Binder mutations at the surface of AP complex subunit sigma

The binder covers a patch of the bilaterian AP complex subunit sigma where a helical stretch, bearing both hydrophobic and acidic side chains, meets neighbouring loops. All structures and binding effects described here are computed, not measured.

Target sequence: MIKAILIFNNHGKPRLSKFYEHYSEDTEQQIIRETFHLVSKRDENVCNFLEGGMLIGGSDNKLIYRHYATLYFVFCVDSSESELGILDLIQVFVETLDKCFENVCELDLIFHVDKVHNILAEMVMGGMVLETNMNEIITQVDAQNKMEKSEVRIFDHENSQSPSYI

Starting binder, 67 residues: NFMRRLERFFRKFEAYLRRIEAMAAAAGGSEDALEEVEEALEILEQELIRFLERFIRDYRAYLARHQ

Predicted structure:
């Protein structure tokens, strides 16, 4: 089971946080801080996975991550998940973002975090991996975007705000 | 081709620069809002540098293969 998915910049500022287990807001912030501390120490040519910290991982939970230029993509998983399988999933996620945003960058995550969550939702639901084929993910995201635009145009103001990354 | 890569990058770059300009105009002197503008500009600058380095490297490699 995937427990959390976190994206950080090189300074530790979160660009996306998704928890598949319920935590208090204070606990989520503690997990976010501890996770960045652990992965930033290990980015010196160590392996792409770590045991989880005190707050998110027991002895069986793992942090599996990839670092892409300015962003850390971190998946916290339990022992039921294959480490190599999660590394491949991270790669598919980043490649999907890169294709959807035409050379993905940190500003895409800042200004379009809702689209990033939609892409993630086609890959992972309730901590379970749904889809790993990039073309299928893109097809489903495109179909979802068309449905959401229709609903938003009918019921939403242009000034309506829904910050999902807070 | 390389010209299409350049056009796509600068179209996206210009769009984000204009969005950052709008953020700055809406900031109203707020220190927190101005910090967000500065951060976005720094990120955009870093993306420009990374793009140009990769673009020139790829173009030189292409020319070397087609000589």
């Amino acid at each position: 089971m995937i427990k959390a998915i976190l994206i950080f910049n090189n300074h530790g500022k979160p660009r996306l946080s998704k928890f598949y287990e319920h935590y208090s807001e204070d606990t989520e912030q503690q997990i976010i801080r501890e996770t960045f501390h652990l992965v930033s120490k290990r980015d010196e040519n160590v392996c792409n996975f770590l045991e989880g910290g005190m707050l998110i991982g027991g002895s069986d939970n793992k942090l599996i991550y990839r670092h892409y230029a300015t962003l850390y993509f971190v998946f916290c998983v339990d022992s039921s998940e294959s480490e190599l399988g999660i590394l491949d999933l991270i790669q598919v996620f980043v490649e999907t973002l890169d294709k959807c945003f035409e050379n993905v960058c940190e500003l895409d995550l800042i200004f379009h975090v809702d689209k990033v969550h939609n892409i993630l939702a086609e890959m992972v639901m309730g901590g379970m991996v749904l889809e790993t084929n990039m073309n299928e993910i893109i097809t489903q995201v495109d179909a979802q975007n068309k449905m959401e635009k229709s609903e938003v145009r009918i019921f939403d103001h242009e000034n309506s705000q829904s910050p999902s990354y807070i | 081709n390389f010209m299409r890569r350049l056009e796509r990058f600068f179209r996206k770059f210009e769009a984000y620069l204009r969005r950052i300009e709008a953020m700055a105009a809406a900031a109203g002197g707020s220190e927190d809002a101005l910090e967000e503008v500065e951060e976005a500009l720094e990120i955009l600058e870093q993306e420009l540098i990374r793009f140009l380095e990769r673009f020139i490297r790829d173009y030189r490699a292409y020319l070397a293969r087609h000589q």

At the start, helix 1 of the binder lays Lys12, Tyr16, Arg19 and Met23 across a surface that includes target Leu107, Asp108 and Phe111. Helix 2 brings Ile43, Leu44 and Glu47 against the target stretch from Cys105 to Leu107, while Glu39 pairs with target Lys13 and Arg15. Each variant is made from the best design so far and compared with it.

1. Is His66Arg tolerated without loss of affinity? Yes, predicted affinity is about the same. Neither side chain makes lasting contact with the target from this far end of helix 2, so the added charge has no evident partner. His66 stays.

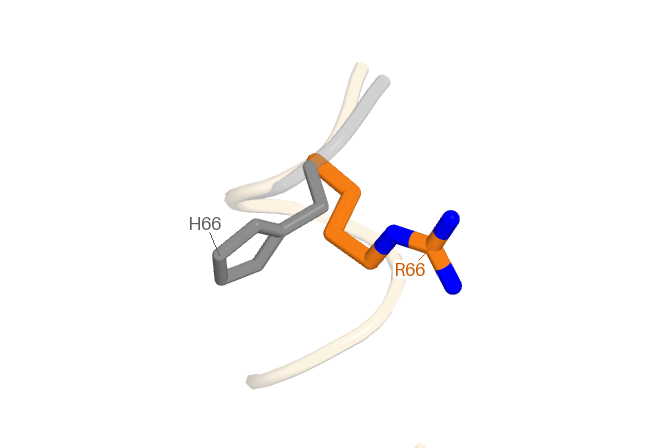
His66Arg, with the old side chain gray and the new one orange; target residues, blue in other close-ups, are too distant to be drawn. Only one of the repeated predictions is pictured each time, with dashes for its possible hydrogen bonds; a bond that most other predictions lack is treated as absent in the text.

2. Is Glu47Asp worth pursuing for binding? Yes, it is predicted to bind better, and it is carried forward. On helix 2, Glu47 only rests against target Cys105. The shorter aspartate also touches target Glu106 and hydrogen-bonds to the backbone of Glu106 and Leu107, which probably outweighs repulsion from the Glu106 side chain. Elsewhere, binder Arg5 gains a hydrogen bond to target Asn103, and Arg8 a salt bridge to target Glu102.

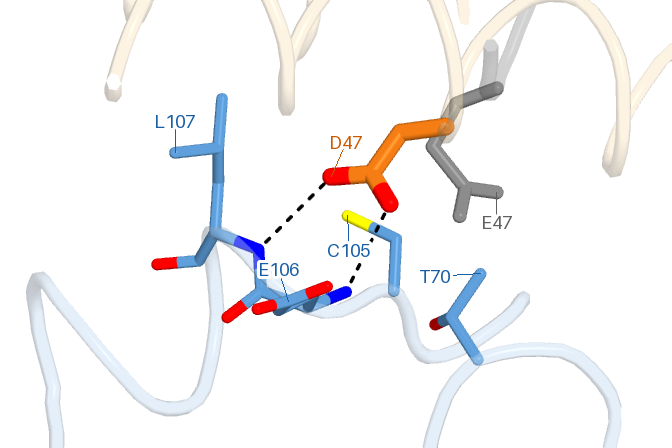
Glu47Asp with target Thr70, Cys105, Glu106 and Leu107.

3. Would you tell a colleague that Ile20Leu binds more poorly or more strongly than the best design so far? More poorly, by prediction, so Ile20 stays. Leucine settles against target Phe111, which isoleucine only grazes from helix 1. Binder Glu39 loses its salt bridge to target Arg15, but the contacts do not clearly explain the decline.

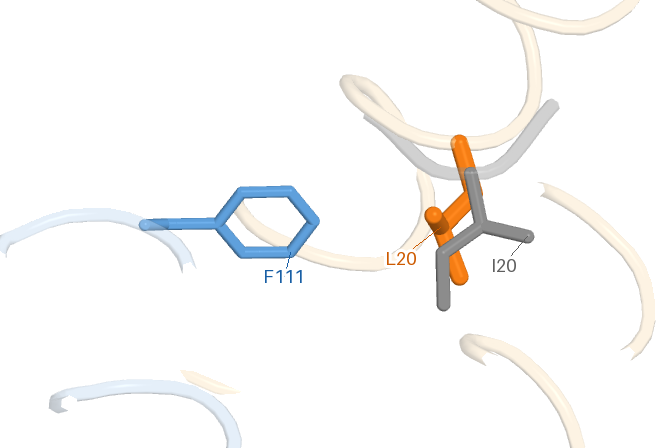
Ile20Leu beside target Phe111.

4. Is Tyr16Ala/Asp47Val beneficial, detrimental or neutral? It is highly detrimental to predicted binding and is set aside. Helix 1 loses a ring that lies against target Leu107, Asp108, Phe111 and His112, and helix 2 loses the carboxylate that bonds to the target backbone. The variant cannot be placed reliably on the target, and this pair alone cannot show which loss matters more.

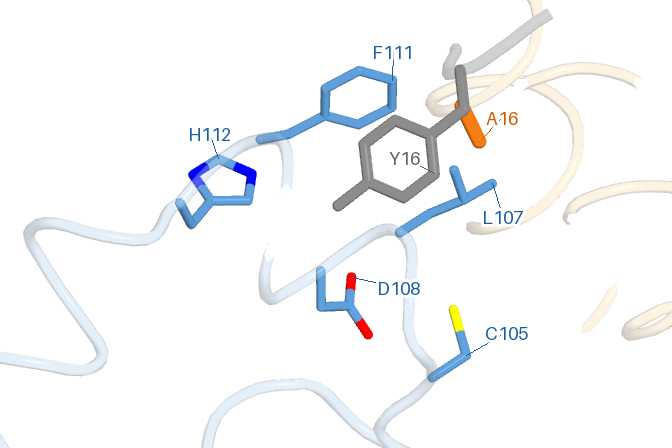
Tyr16Ala with target Leu107, Asp108, Phe111 and His112.

5. How does Phe9Leu/Gln46Gly fare against the target? About as well as the best design so far, in the model, and it is not kept. Neither position 9 on helix 1 nor position 46 on helix 2 holds a stable target contact before or after, which may be why smaller side chains pass.

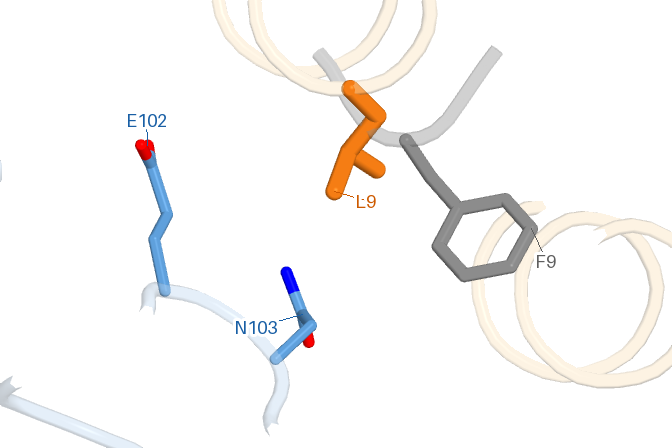
Phe9Leu near target Glu102 and Asn103.

6. Is Arg50Pro tolerated without loss of affinity? No, predicted affinity falls sharply, and Arg50 stays. Arginine lies against target loop residues Ala69 and Thr70, while proline reaches only Ala69. The likelier cause is distortion of helix 2 close to Asp47, since proline lacks the backbone NH needed for a helical hydrogen bond.

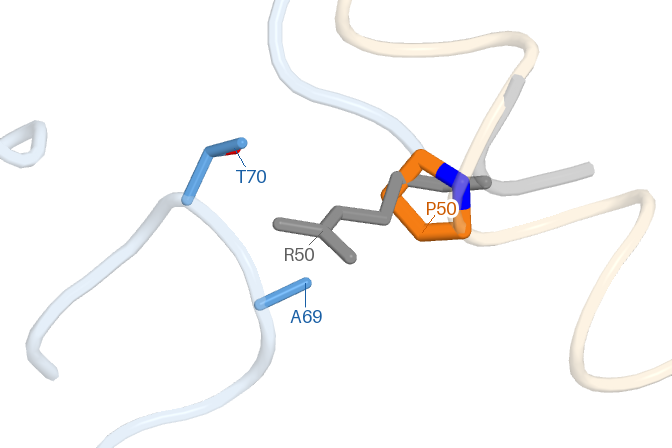
Arg50Pro with target Ala69 and Thr70.

7. Is Tyr16Phe worth pursuing? Not for binding, which is computed to be about the same, so Tyr16 stays. Phenylalanine gives up the hydrogen bonds to target Asp108 and His112, but still covers Leu107, Asp108 and Phe111 and also meets Cys105. The hydroxyl therefore appears dispensable.

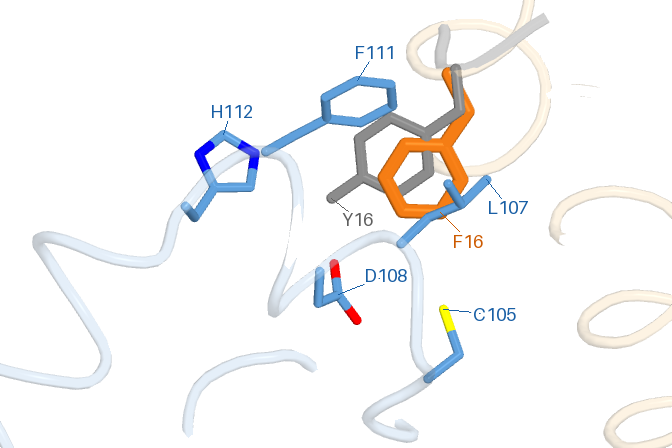
Tyr16Phe among target Cys105, Leu107, Asp108, Phe111 and His112.

8. Should a colleague expect weaker or stronger binding from Met23Phe? Neither, as predicted binding is comparable, and Met23 stays. This helix 1 position trades contact with target Phe111 for contact with target Ile154, so one hydrophobic contact may stand in for another.

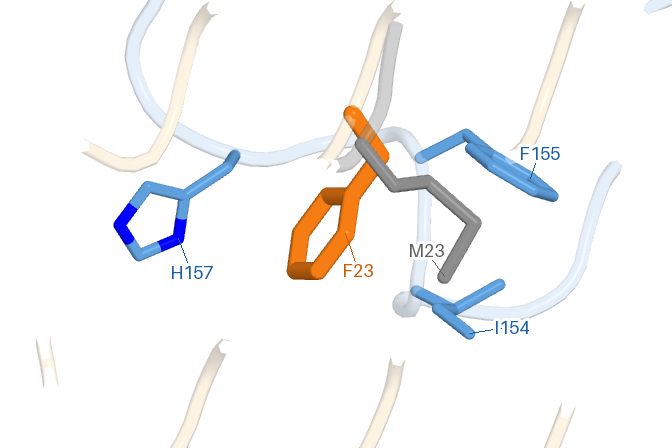
Met23Phe with target Ile154, Phe155 and His157.

9. Would you call Tyr16Lys beneficial, detrimental or neutral? Detrimental, with a large predicted loss, so Tyr16 stays. Lysine still touches target Leu107 and Phe111 and forms a salt bridge with Asp108, but it loses His112. A flexible, charged chain is probably a poor substitute for a broad ring on this partly hydrophobic surface. Binder Arg5 and Arg8 also lose their links to target Asn103 and Glu102.

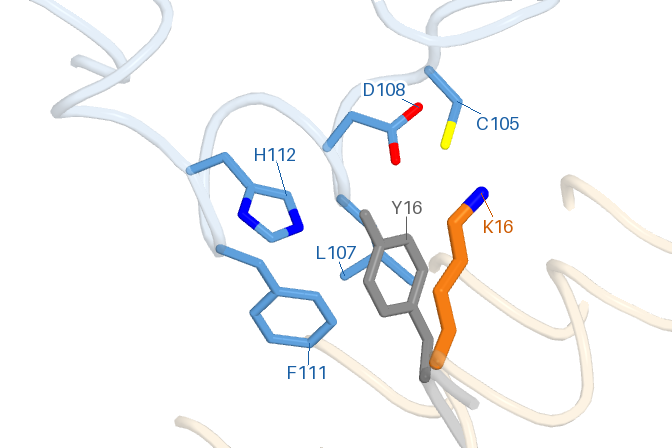
Tyr16Lys with target Leu107, Asp108, Phe111 and His112.

10. How does Arg5Ala/Ile43Arg compare with the best design so far? It fares far worse in the model and is dropped. Arg5 on helix 1 normally hydrogen-bonds to target Asn103, and Ile43 on helix 2 nestles against target Glu106, Leu107 and Ile110. No dependable bound arrangement emerges for the variant. A long, charged residue may fit badly in the isoleucine's place, but neither mutation is tested alone.

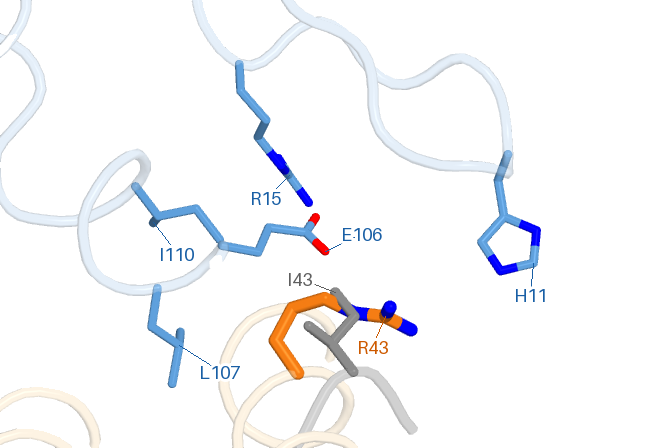
Ile43Arg with target Arg15, Glu106, Leu107 and Ile110.

11. Is Phe13Met tolerated without loss of affinity? Yes, and predicted affinity even improves, so Met13 is carried forward with Asp47. Phenylalanine has no lasting target contact from this helix 1 position, and methionine only brushes target Cys105. However, binder Phe9 now settles against target Asn103 and Cys105, suggesting that the more flexible side chain helps its neighbour fit.

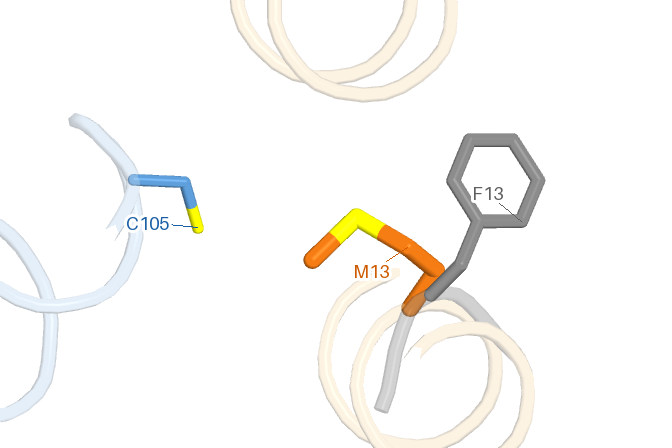
Phe13Met beside target Cys105.

12. Is Tyr16Ala worth pursuing on its own? No, it is predicted to bind worse, and Tyr16 stays. Alanine keeps contact with target Phe111 but loses Leu107, Asp108 and His112. Binder Met13 now reaches target Leu107, apparently without making up the difference. Together with the phenylalanine and lysine variants, this points to the aromatic ring as the useful feature.

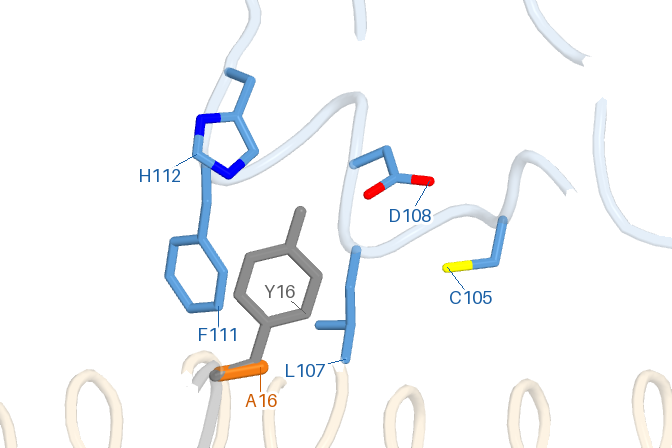
Tyr16Ala among target Cys105, Leu107, Asp108, Phe111 and His112.

13. What would you tell a colleague who asks whether Glu39Asp changes binding? Predicted binding is comparable, and Glu39 stays. The shorter acid on helix 2 loses the salt bridges to target Lys13 and Arg15. These pairs seem to add little, perhaps because water competes for the charges.

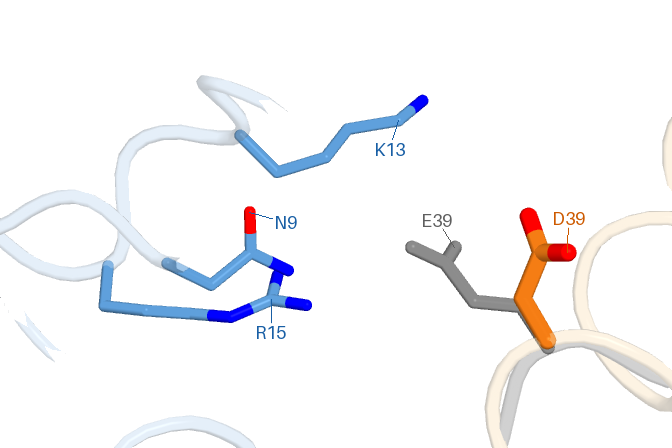
Glu39Asp with target Asn9, Lys13 and Arg15.

14. Is Arg50Met/Arg54Gln beneficial, detrimental or neutral? Neutral, by prediction, and neither helix 2 mutation is kept. Methionine preserves the contact with target Ala69 and Thr70 without a charge, while glutamine loses the salt bridge to target Asp98. Binder Gln46 gains contact with target Thr70 and a hydrogen bond to Glu106, which may compensate.

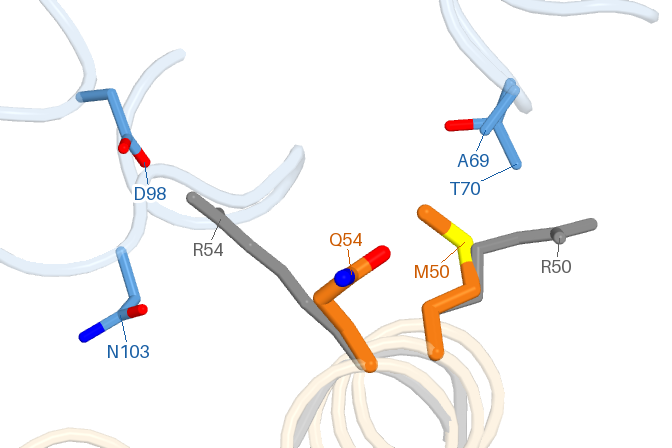
Arg50Met/Arg54Gln with target Ala69, Thr70, Asp98 and Asn103.

15. How does Asp47Val fare by itself? Worse than the best design so far, in the model, so Asp47 stays. Valine touches target Cys105, but its side chain cannot hydrogen-bond to the backbone of Glu106 and Leu107. Binder Arg5 and Phe9 lose their target contacts too. Relief from charge repulsion apparently does not repay the missing bonds.

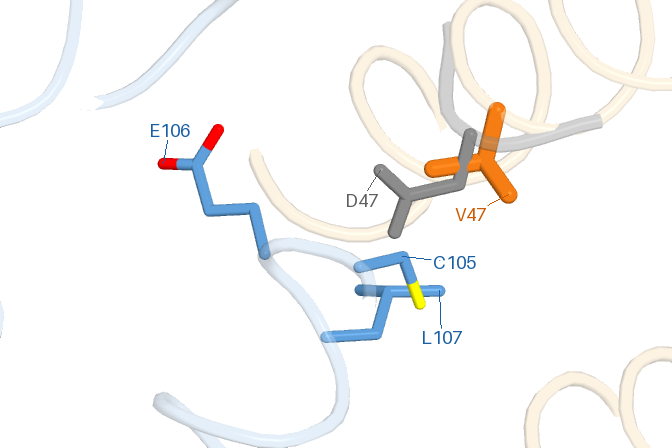
Asp47Val with target Cys105, Glu106 and Leu107.

16. Is Arg50Ser tolerated without loss of affinity? Yes, computed affinity is essentially unchanged, and Arg50 stays. Serine only skims target Ala69 and Thr70, where arginine makes fuller contact. This supports the inference that proline's effect here comes from the backbone.

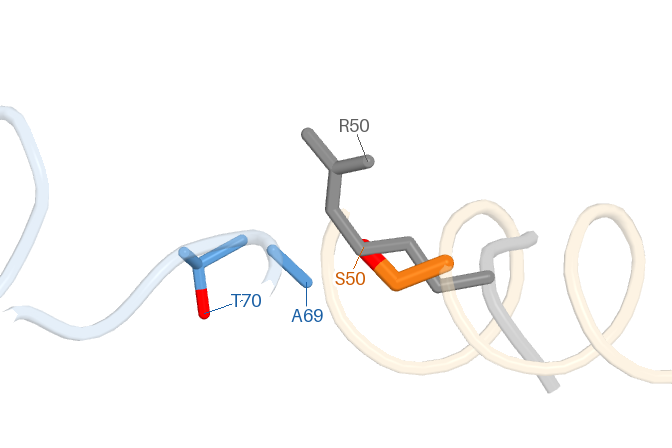
Arg50Ser beside target Ala69 and Thr70.

17. Is Arg19Ala worth pursuing? Not for binding, which is expected to be about the same, so Arg19 stays. Alanine still meets target Phe111 from helix 1, suggesting that this contact needs neither arginine's length nor its charge.

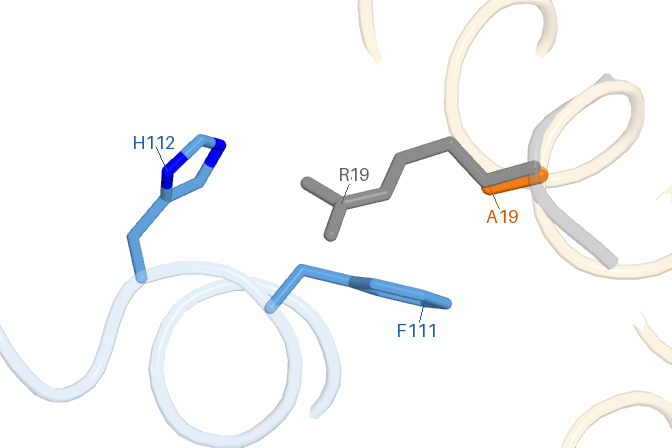
Arg19Ala with target Phe111 and His112.

18. Should a colleague expect weaker or stronger binding from Asp47Gln/Arg50Ala? Far weaker, by prediction, and the pair is set aside. Glutamine touches target Cys105 but misses the backbone hydrogen bonds, as the similarly long glutamate does. Alanine loses target Ala69 and Thr70. Since serine is tolerated at binder position 50, position 47 is the likelier cause, although the two effects are not separated.

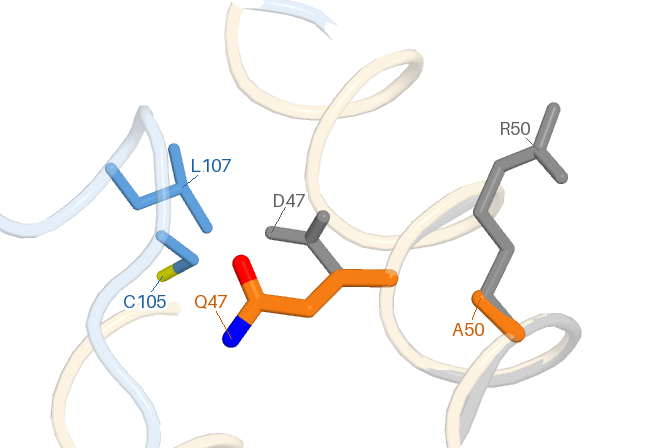
Asp47Gln/Arg50Ala with target Cys105 and Leu107.

19. Is Ala40Leu/Arg50Val beneficial, detrimental or neutral? Beneficial to predicted binding, and both helix 2 mutations are kept. Ala40 only grazes target Leu107, whereas leucine reaches the hydrophobic Ile110 and Phe111. Val50 retains target Ala69, binder Gln46 picks up target Thr70, and binder Ile20 loses contact with target Phe111. Fuller hydrophobic coverage by leucine is a plausible reason, but neither mutation can be credited alone.

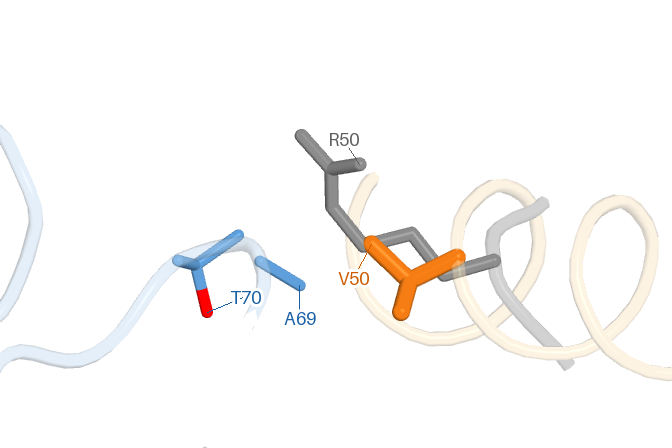
Arg50Val with target Ala69 and Thr70.

The best design overall carries Phe13Met/Ala40Leu/Glu47Asp/Arg50Val. It is predicted to bind far better than the start, with a confidently modelled interface.

Final sequence: NFMRRLERFFRKMEAYLRRIEAMAAAAGGSEDALEEVEELLEILEQDLIVFLERFIRDYRAYLARHQ

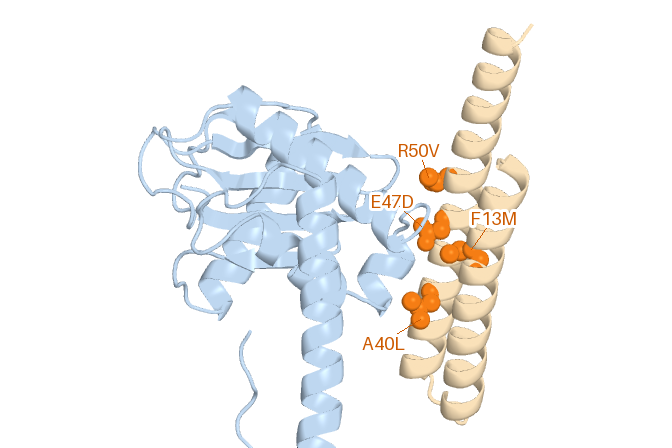
The whole final complex, with the target pale blue, the binder pale orange and the side chains that differ from the start as orange spheres.

The predictions favor a binder built around the target stretch from Cys105 to Phe111. They call for an aromatic ring, tyrosine or phenylalanine, at binder position 16, and an aspartate at position 47 to hydrogen-bond with the target backbone. Around these, hydrophobic Leu40, Ile43 and Leu44 cover target Leu107, Ile110 and Phe111, and methionine is preferred to phenylalanine at binder position 13. Binder Lys12 pairs with target Asp108, although it and Leu44 are never varied.

Binder positions 19, 23, 39 and 66 accept the replacements tried, and position 50 takes several kinds of side chain. The predictions argue against alanine or lysine at 16, leucine at 20, valine or a longer polar side chain at 47, proline at 50 and, less certainly, arginine at 43.